# Substitutions in a nanobody designed against a bacterial monooxygenase

The target was a protein from Pseudomonadota annotated as an antibiotic biosynthesis monooxygenase. The binding site combined a helical surface with neighbouring strands and a loop, and the binder was a 121-residue nanobody. All structures and binding effects here were computed, and none was measured.

Target sequence: MTIGVVAKLKIKAGHEKEFETVFGELQAAVRANEPGTKQYDLFRSKTDPQTYVVMEQYADAAALDAHRKMPHMAATGPKLMPLLDGAPVIEASDKIS

Starting nanobody: EVQLVESGGGTVQPGGSLRLSCEVSGTSFVILFMGWDRQAPGKQRELVATIFWGGETIYADSVKGRFAISRDKDKNTVYLEMNNLKPEDTAVYYCDVFALDIGKGYFGHSWGQGTQVTVSS

The two are predicted to dock like this:
Amino acid sequence: MTIGVVAKLKIKAGHEKEFETVFGELQAAVRANEPGTKQYDLFRSKTDPQTYVVMEQYADAAALDAHRKMPHMAATGPKLMPLLDGAPVIEASDKIS
Amino acid sequence: EVQLVESGGGTVQPGGSLRLSCEVSGTSFVILFMGWDRQAPGKQRELVATIFWGGETIYADSVKGRFAISRDKDKNTVYLEMNNLKPEDTAVYYCDVFALDIGKGYFGHSWGQGTQVTVSS
């Protein structure tokens, strides 16, 4: 069963371009190394320029588990953490159609 | 930094039940999700169950309908109710947490030391 994940992130003012660069590196690593990750896209809020949404799809539970444990995920944490303005909000859903 | 305290492992007969628990402690952290992996002798570590802190749950196919993961947000604790246990469920069960601590710069997974579950006659 395909799993959808939505992650909402608020970025510190003035650090938006650096965040986009860090995310772009992560996204490239995800796309190159995670065949089970079917979507990994970055969106910016239309109403709050500091807010971003990551839209993710995983082929199954094993694919999501693999994504979470990849070395590039661990490597991104120290680059990402200084840019965050608070904790991310993450929600998971089953793909129905 | 976060610390995990696991409990509830043991030996049971086939068809029996066990309840694992894992409490996360530390200062100034936010849990994003928690879960359980397992590793049987000679096998790779595999996902058992995950719970996102919003309440969404994900299970490996091999345990669906038999295992239930839940959390207590007030205690930063995750539980795994394991019912109708089978010999193939014998493994070391590892709690994991993915957490953020902005004050200390922590962002990542932490795993427990594991607790043995043995299903045998």

Numbering is sequential along each chain, not by an antibody scheme. The target's helices presented charged Asp65, Arg68 and Lys69, along with hydrophobic Leu64, Met73 and Met81. Its strands supplied Ile3 and the run from Val89 to Ala92.

Each variant was built on the best design so far, the incumbent, and compared with it. Substitutions were carried forward only when a variant came out ahead.

## p.Phe33Tyr and p.Phe52Thr

Together, p.Phe33Tyr and p.Phe52Thr in the binder were expected to raise affinity, and both were kept. In CDR1, Tyr33 still lay against target Arg68 and now also reached Ile90. In CDR2, Phe52 had covered target Leu64, Ile90 and Ala92, whereas Thr52 only grazed the last two. Shrinking one side chain may have made room for the other, though neither change was tested alone.

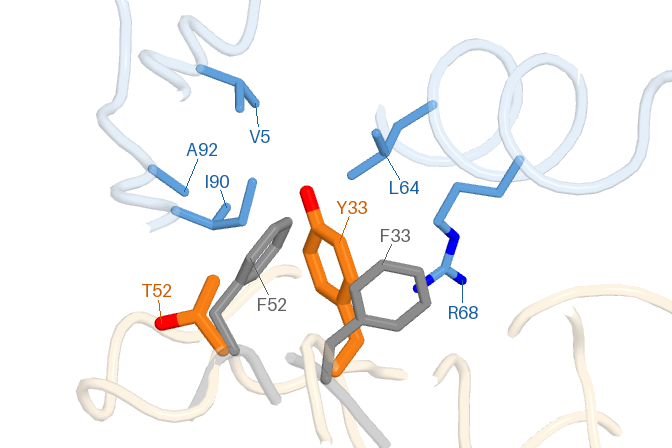
Binder p.Phe33Tyr and p.Phe52Thr near target Leu64, Arg68, Ile90 and Ala92, with old side chains gray, new ones orange and target residues blue. These views use one predicted model apiece and draw its polar contacts as dashes; the text goes by what most predictions agree on, which may be fewer bonds.

## p.Gly54Ser and p.Gly105Asp

According to the prediction, the p.Gly54Ser and p.Gly105Asp variant bound better than the incumbent, which it replaced. Gly54 in CDR2 had lacked a stable contact, but serine hydrogen-bonded to the backbone of target Ile90. Binder Glu56 also gained a bond to the backbone of Ala92, so the pair plausibly fastened CDR2 along the strand. In CDR3, Asp105 rested on target Met81, which glycine had only brushed.

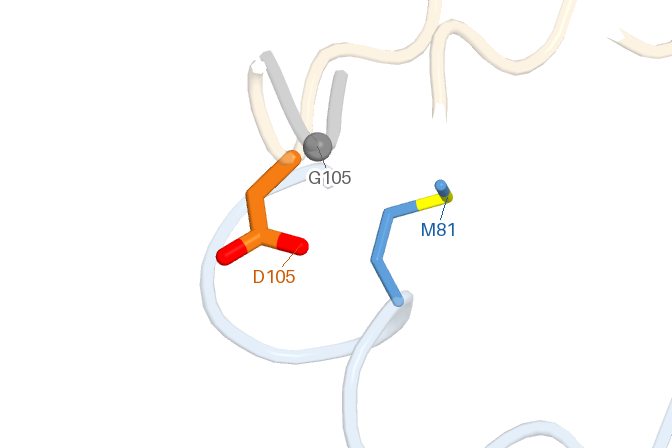
Binder p.Gly105Asp beside target Met81.

## p.Phe98Arg and p.Phe107Met

With p.Phe98Arg and p.Phe107Met, predicted engagement with the target faded sharply. These CDR3 phenylalanines had rested on target Arg68 and Met73 respectively, and the variant gave no reliable complex. Placing one arginine against another could have caused repulsion, but no contacts were available to check that.

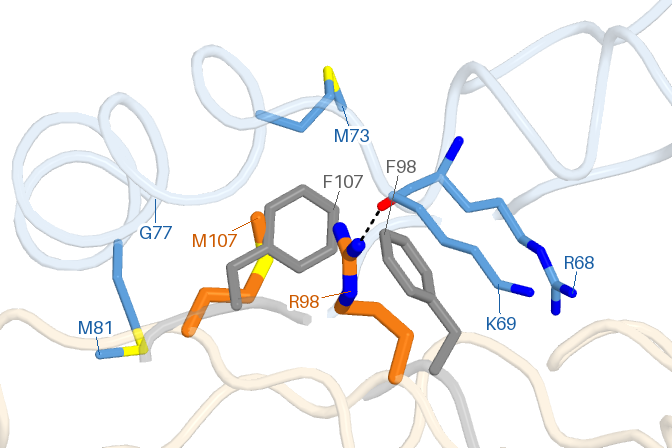
Binder p.Phe98Arg and p.Phe107Met with target Arg68, Lys69, Met73 and Met81.

## p.Leu32Ile and p.Tyr33Pro

The p.Leu32Ile and p.Tyr33Pro form was modelled to grip the target far less tightly. Both original CDR1 residues had touched target Ile90, with Tyr33 also covering Arg68, and no dependable binding position emerged without them. Proline removes the aromatic ring and constrains the backbone, either of which might have upset the loop.

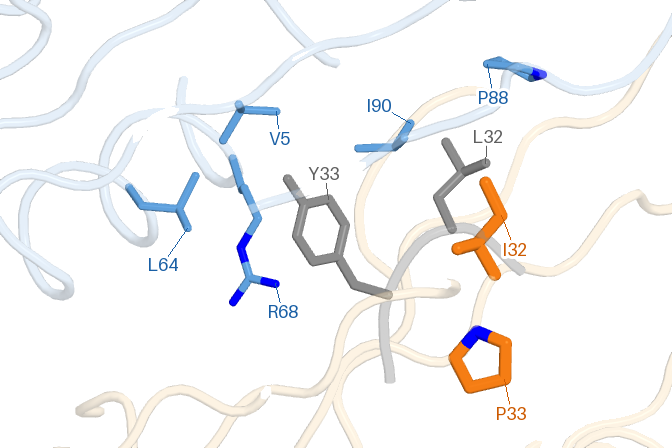
Binder p.Leu32Ile and p.Tyr33Pro near target Arg68, Pro88 and Ile90.

## p.Ile58Val and p.His109Phe

The substitutions p.Ile58Val and p.His109Phe were expected to leave affinity about intact, so neither was adopted. Val58 in CDR2 preserved isoleucine's contacts with target Ile3 and Ala61 and added Leu64. Phe109 in CDR3 lay against target Arg68 and Lys69, as histidine had. Similar shapes apparently did similar jobs.

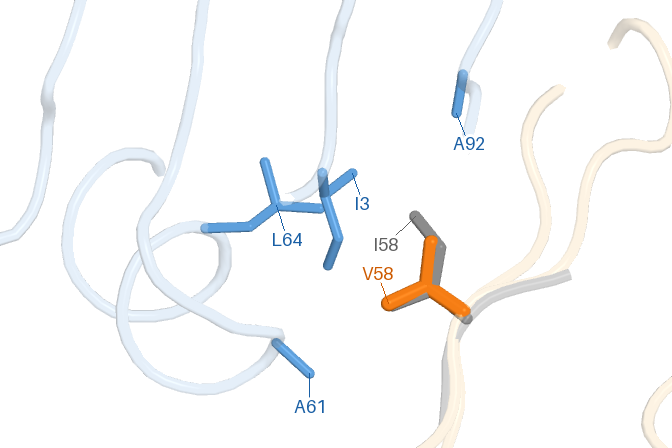
Binder p.Ile58Val among target Ile3, Ala61, Leu64 and Ala92.

## p.Tyr33Glu and p.Ile102Val

The p.Tyr33Glu and p.Ile102Val variant was predicted to bind far worse than the incumbent. Glu33 formed a salt bridge with target Arg68 but gave up Ile90, while Val102 in CDR3 sat more firmly on Met81. Elsewhere, binder Leu32 left Ile90, and Glu56 lost its backbone bond and approached the like-charged target Glu91. The new charge pair seemed poor compensation for loosening the hold on the strand.

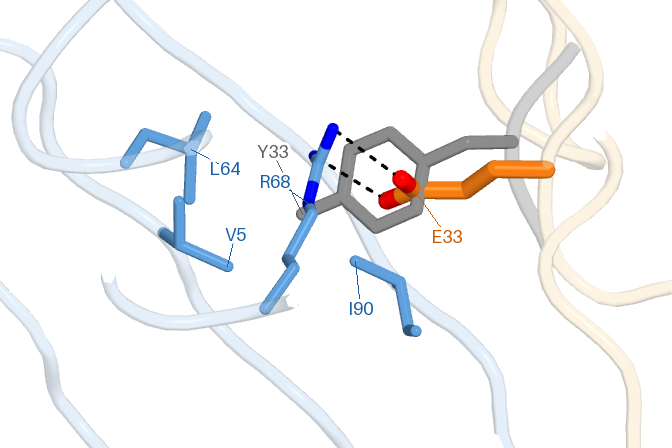
Binder p.Tyr33Glu with target Leu64, Arg68 and Ile90.

## p.Ile58Tyr and p.Phe98Asp

Engagement likely weakened greatly with p.Ile58Tyr and p.Phe98Asp, according to the model. The larger Tyr58 kept target Ile3 but exchanged Ala61 for Ala92, and Asp98 made a salt bridge with Arg68. Binder Glu56 lost its bond to Ala92, and Phe107 came off Met73. Again, pairing an acid with Arg68 did not appear to offset losses elsewhere.

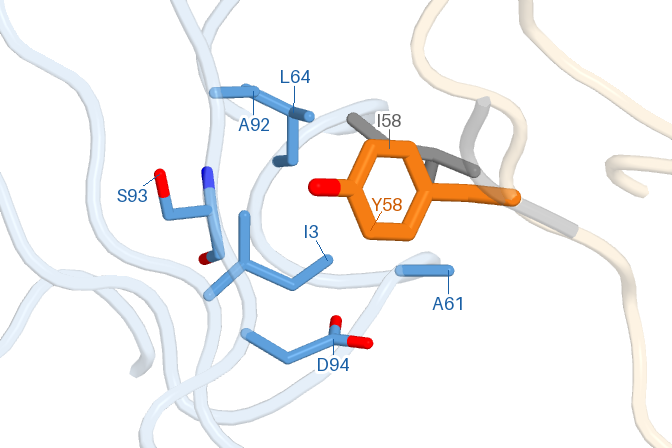
Binder p.Ile58Tyr near target Ile3, Ala61 and Ala92.

## p.Thr52Phe and p.Glu56Asp

The binder carrying p.Thr52Phe and p.Glu56Asp had a much looser predicted grip. The restored Phe52 pressed on target Ile90 and Ala92, while the shorter Asp56 kept the bond to Ala92 but no longer touched Glu91. Binder Tyr33 and Ser54 both lost their hold on Ile90, and Phe98 left Arg68. A ring at position 52 may have crowded its neighbours off the target.

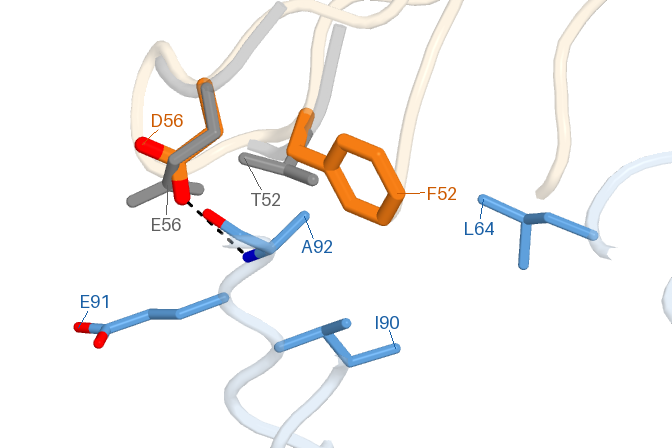
Binder p.Thr52Phe and p.Glu56Asp beside target Ile90, Glu91 and Ala92.

## p.Tyr33Gln and p.Asp105Ile

Introducing p.Tyr33Gln and p.Asp105Ile was expected to lower affinity greatly. The variant could not be placed with confidence, so nothing could be said about what replaced Tyr33 on target Arg68 and Ile90, or Asp105 on Met81. Losing the tyrosine was a plausible cause, although the branched isoleucine could also have disturbed CDR3.

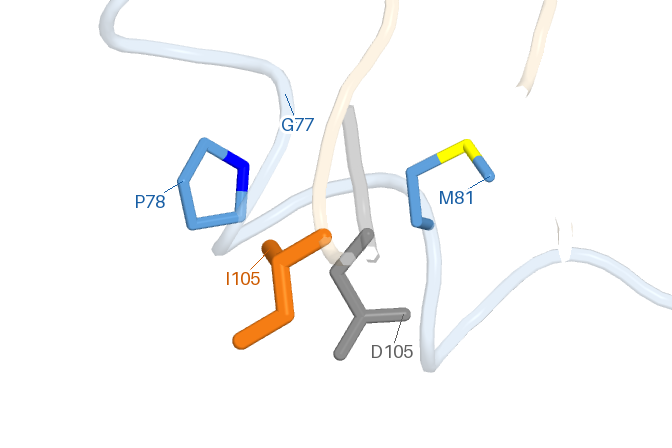
Binder p.Asp105Ile near target Gly77, Pro78 and Met81, with the variant laid onto the earlier design's pose.

## p.Tyr59Gln and p.Phe107Leu

By the prediction, the p.Tyr59Gln and p.Phe107Leu variant bound much like the incumbent, which stayed in place. Position 59 in CDR2 only skimmed target Ala61 with either side chain. Leu107 lightly touched Met73, Ala74 and Gly77 instead of resting on Met73, and binder Ile102 settled onto Met81. Neither aromatic ring therefore looked essential.

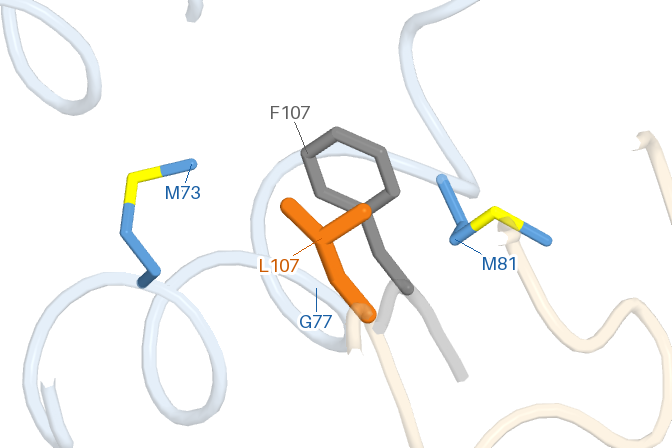
Binder p.Phe107Leu with target Met73, Gly77 and Met81.

## p.Tyr33Phe and p.Ser54Trp

Computed engagement fell steeply with p.Tyr33Phe and p.Ser54Trp, and no trustworthy complex emerged. The changes removed the hydroxyl from the binder's ring on target Arg68 and the serine that bonded to Ile90. Phenylalanine had been accommodated in the starting design, so suspicion fell more on fitting a bulky tryptophan against the strand.

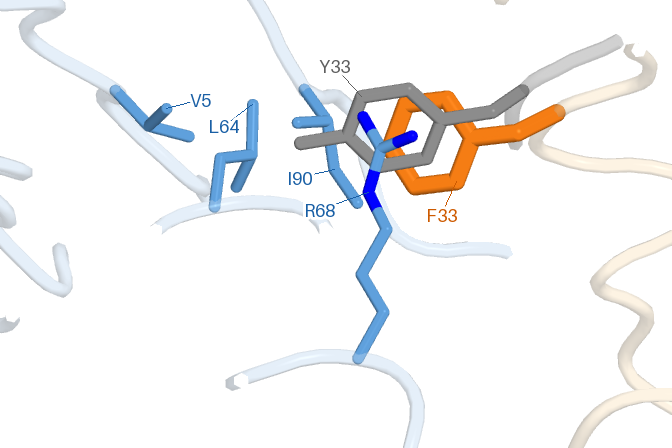
Binder p.Tyr33Phe near target Val5, Leu64, Arg68 and Ile90.

## p.Tyr59Ile and p.Phe98His

The p.Tyr59Ile and p.Phe98His form was predicted to hold the target far less tightly. Neither new residue kept a lasting contact, so position 98 no longer covered target Arg68. Binder His109 also left Arg68, Phe107 left Met73, and Glu56 lost its bond to Ala92. Since position 59 had been marginal, the smaller, more polar ring at 98 was the likelier cause.

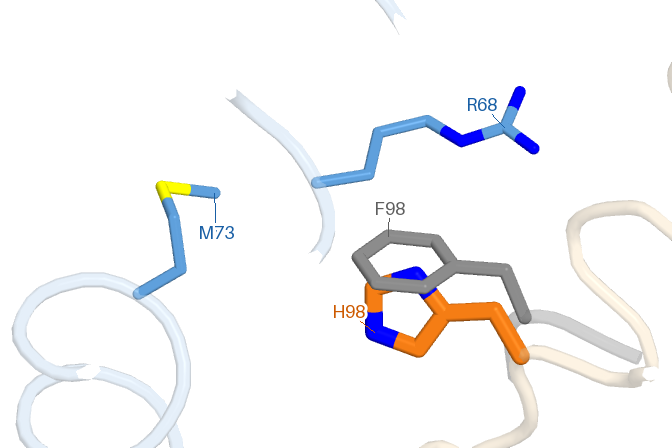
Binder p.Phe98His beside target Arg68 and Met73.

## p.Ser54Tyr and p.Tyr59Leu

Combining p.Ser54Tyr and p.Tyr59Leu was expected to reduce affinity severely. Ser54 had bonded to the backbone of target Ile90, while Tyr59 had merely brushed Ala61. The variant's position on the target was uncertain, but the result fitted the idea that a large ring did not suit position 54.

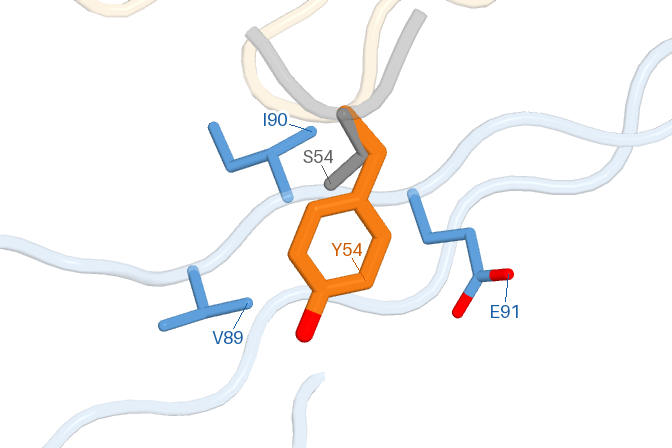
Binder p.Ser54Tyr along target Val89, Ile90 and Glu91.

## p.Tyr33Ser and p.Phe98Asn

The prediction put binding of the p.Tyr33Ser and p.Phe98Asn variant far below the incumbent's, with no credible bound arrangement. Both binder rings had lain against target Arg68. Aromatic faces suit arginine's flat guanidinium group and hydrocarbon stem, and small polar residues probably could not supply that surface.

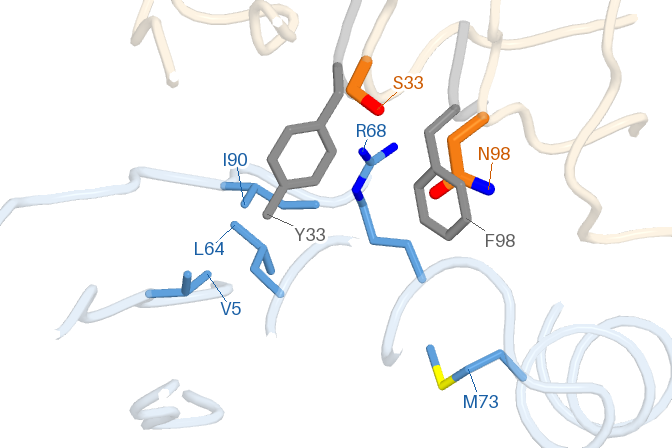
Binder p.Tyr33Ser and p.Phe98Asn around target Leu64, Arg68, Met73 and Ile90.

## p.Glu56Asp and p.Phe107Glu

With p.Glu56Asp and p.Phe107Glu, modelled engagement likely faded. Asp56 retained glutamate's contacts with target Glu91 and Ala92, including the backbone bond, but Glu107 found no steady partner. Binder Tyr33 lost Ile90 and Phe98 lost Arg68, although His109 gained a bond to the Arg68 backbone. A charge may have been ill suited to the patch around Met73, though Asp56 could have contributed.

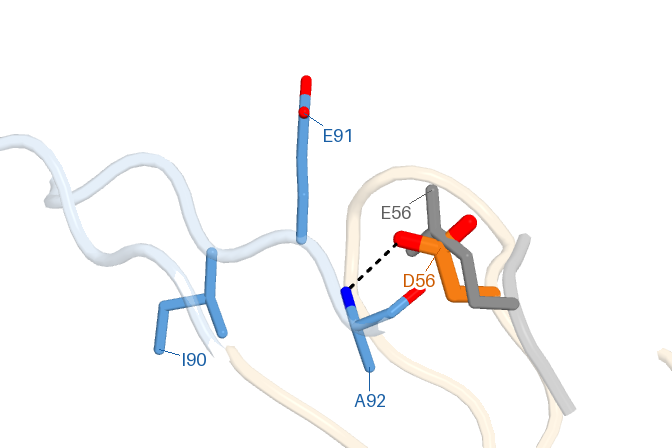
Binder p.Glu56Asp beside target Ile90, Glu91 and Ala92.

## p.Ser54Tyr and p.Tyr59Trp

The p.Ser54Tyr and p.Tyr59Trp form gripped far less tightly in the prediction. Trp59 remained on the fringe of target Ala61, while Tyr54 leaned on Val89 in place of bonding to Ile90. Binder Glu56 lost its bond to Ala92 and moved near the negative Glu91. Bulk at position 54 apparently pried CDR2 from the strand's backbone.

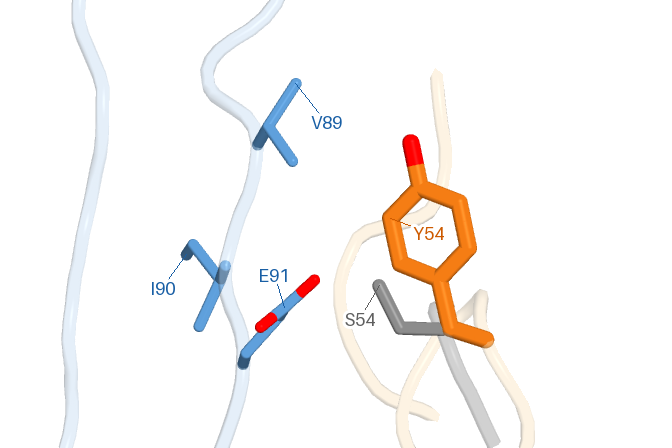
Binder p.Ser54Tyr with target Val89, Ile90 and Glu91.

## p.Asp105Met and p.His109Phe

The pair p.Asp105Met and p.His109Phe was expected to raise affinity, and this variant became the incumbent. Met105 rested on target Pro82, where aspartate had rested on Met81, and Phe109 kept the contacts with Arg68 and Lys69. A flexible nonpolar chain plausibly suited this hydrophobic end of the helix. Phe109 had brought no clear gain alongside Val58, which pointed toward methionine without isolating its effect.

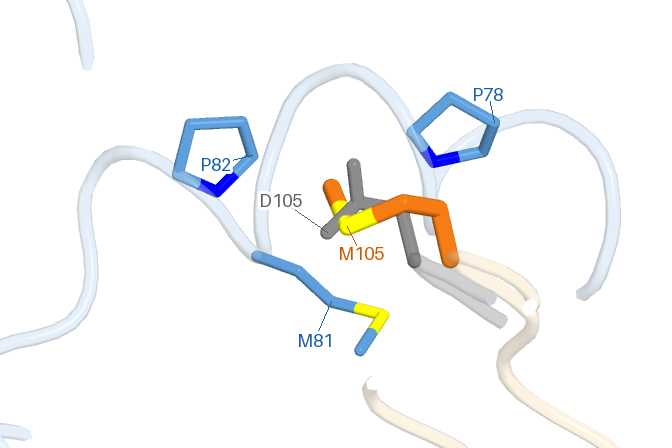
Binder p.Asp105Met near target Pro78, Met81 and Pro82.

## p.Leu32Ile and p.Leu100Ile

According to the prediction, the p.Leu32Ile and p.Leu100Ile variant bound worse than the incumbent and was not kept. Ile32 still touched target Ile90, and Ile100 in CDR3 still touched Met81 and Pro88. The contacts did not explain the decline, though branching closer to the backbone may have impaired the fit.

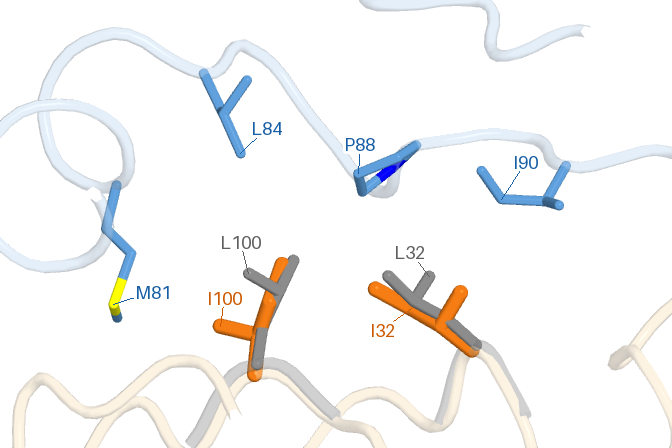
Binder p.Leu32Ile and p.Leu100Ile with target Met81, Pro88 and Ile90.

## The best design and what the target favored

The best design carried p.Phe33Tyr, p.Phe52Thr, p.Gly54Ser, p.Gly105Met (by way of aspartate) and p.His109Phe. It was predicted to bind far better than the starting nanobody, with a confidently modelled interface.

Final nanobody: EVQLVESGGGTVQPGGSLRLSCEVSGTSFVILYMGWDRQAPGKQRELVATITWSGETIYADSVKGRFAISRDKDKNTVYLEMNNLKPEDTAVYYCDVFALDIGKMYFGFSWGQGTQVTVSS

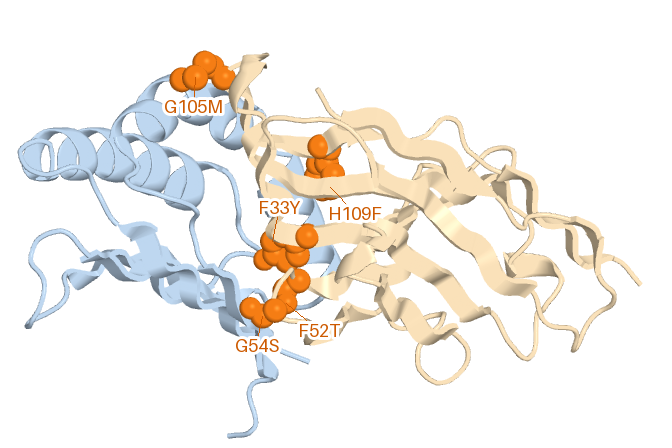
The whole final complex, with the target pale blue, the binder pale orange and side chains that differ from the start as orange spheres.

The predictions favored aromatic cover for target Arg68, provided by binder Tyr33 and Phe98, with Phe109 alongside. Every variant that replaced Tyr33 or Phe98 fared far worse, although each carried another substitution too. Framework residues supported this region, with Asp37 and Trp111 at target Lys69 and Leu47 on Ala61 and Asp65, but they were never varied.

Along the target strand, the predictions favored a small Thr52, with Ser54 and Glu56 bonding to the backbone of Ile90 and Ala92. Around this core they favored nonpolar side chains: leucines at binder positions 32 and 100, isoleucine or valine at 58, methionine at 105, and phenylalanine or leucine at 107. Position 59 contributed little contact.

The changes to avoid, on these predictions, were bulky rings at binder positions 52, 54 and 58, a charge at 107, and trading the rings on target Arg68 for polar or charged residues, even where a salt bridge resulted.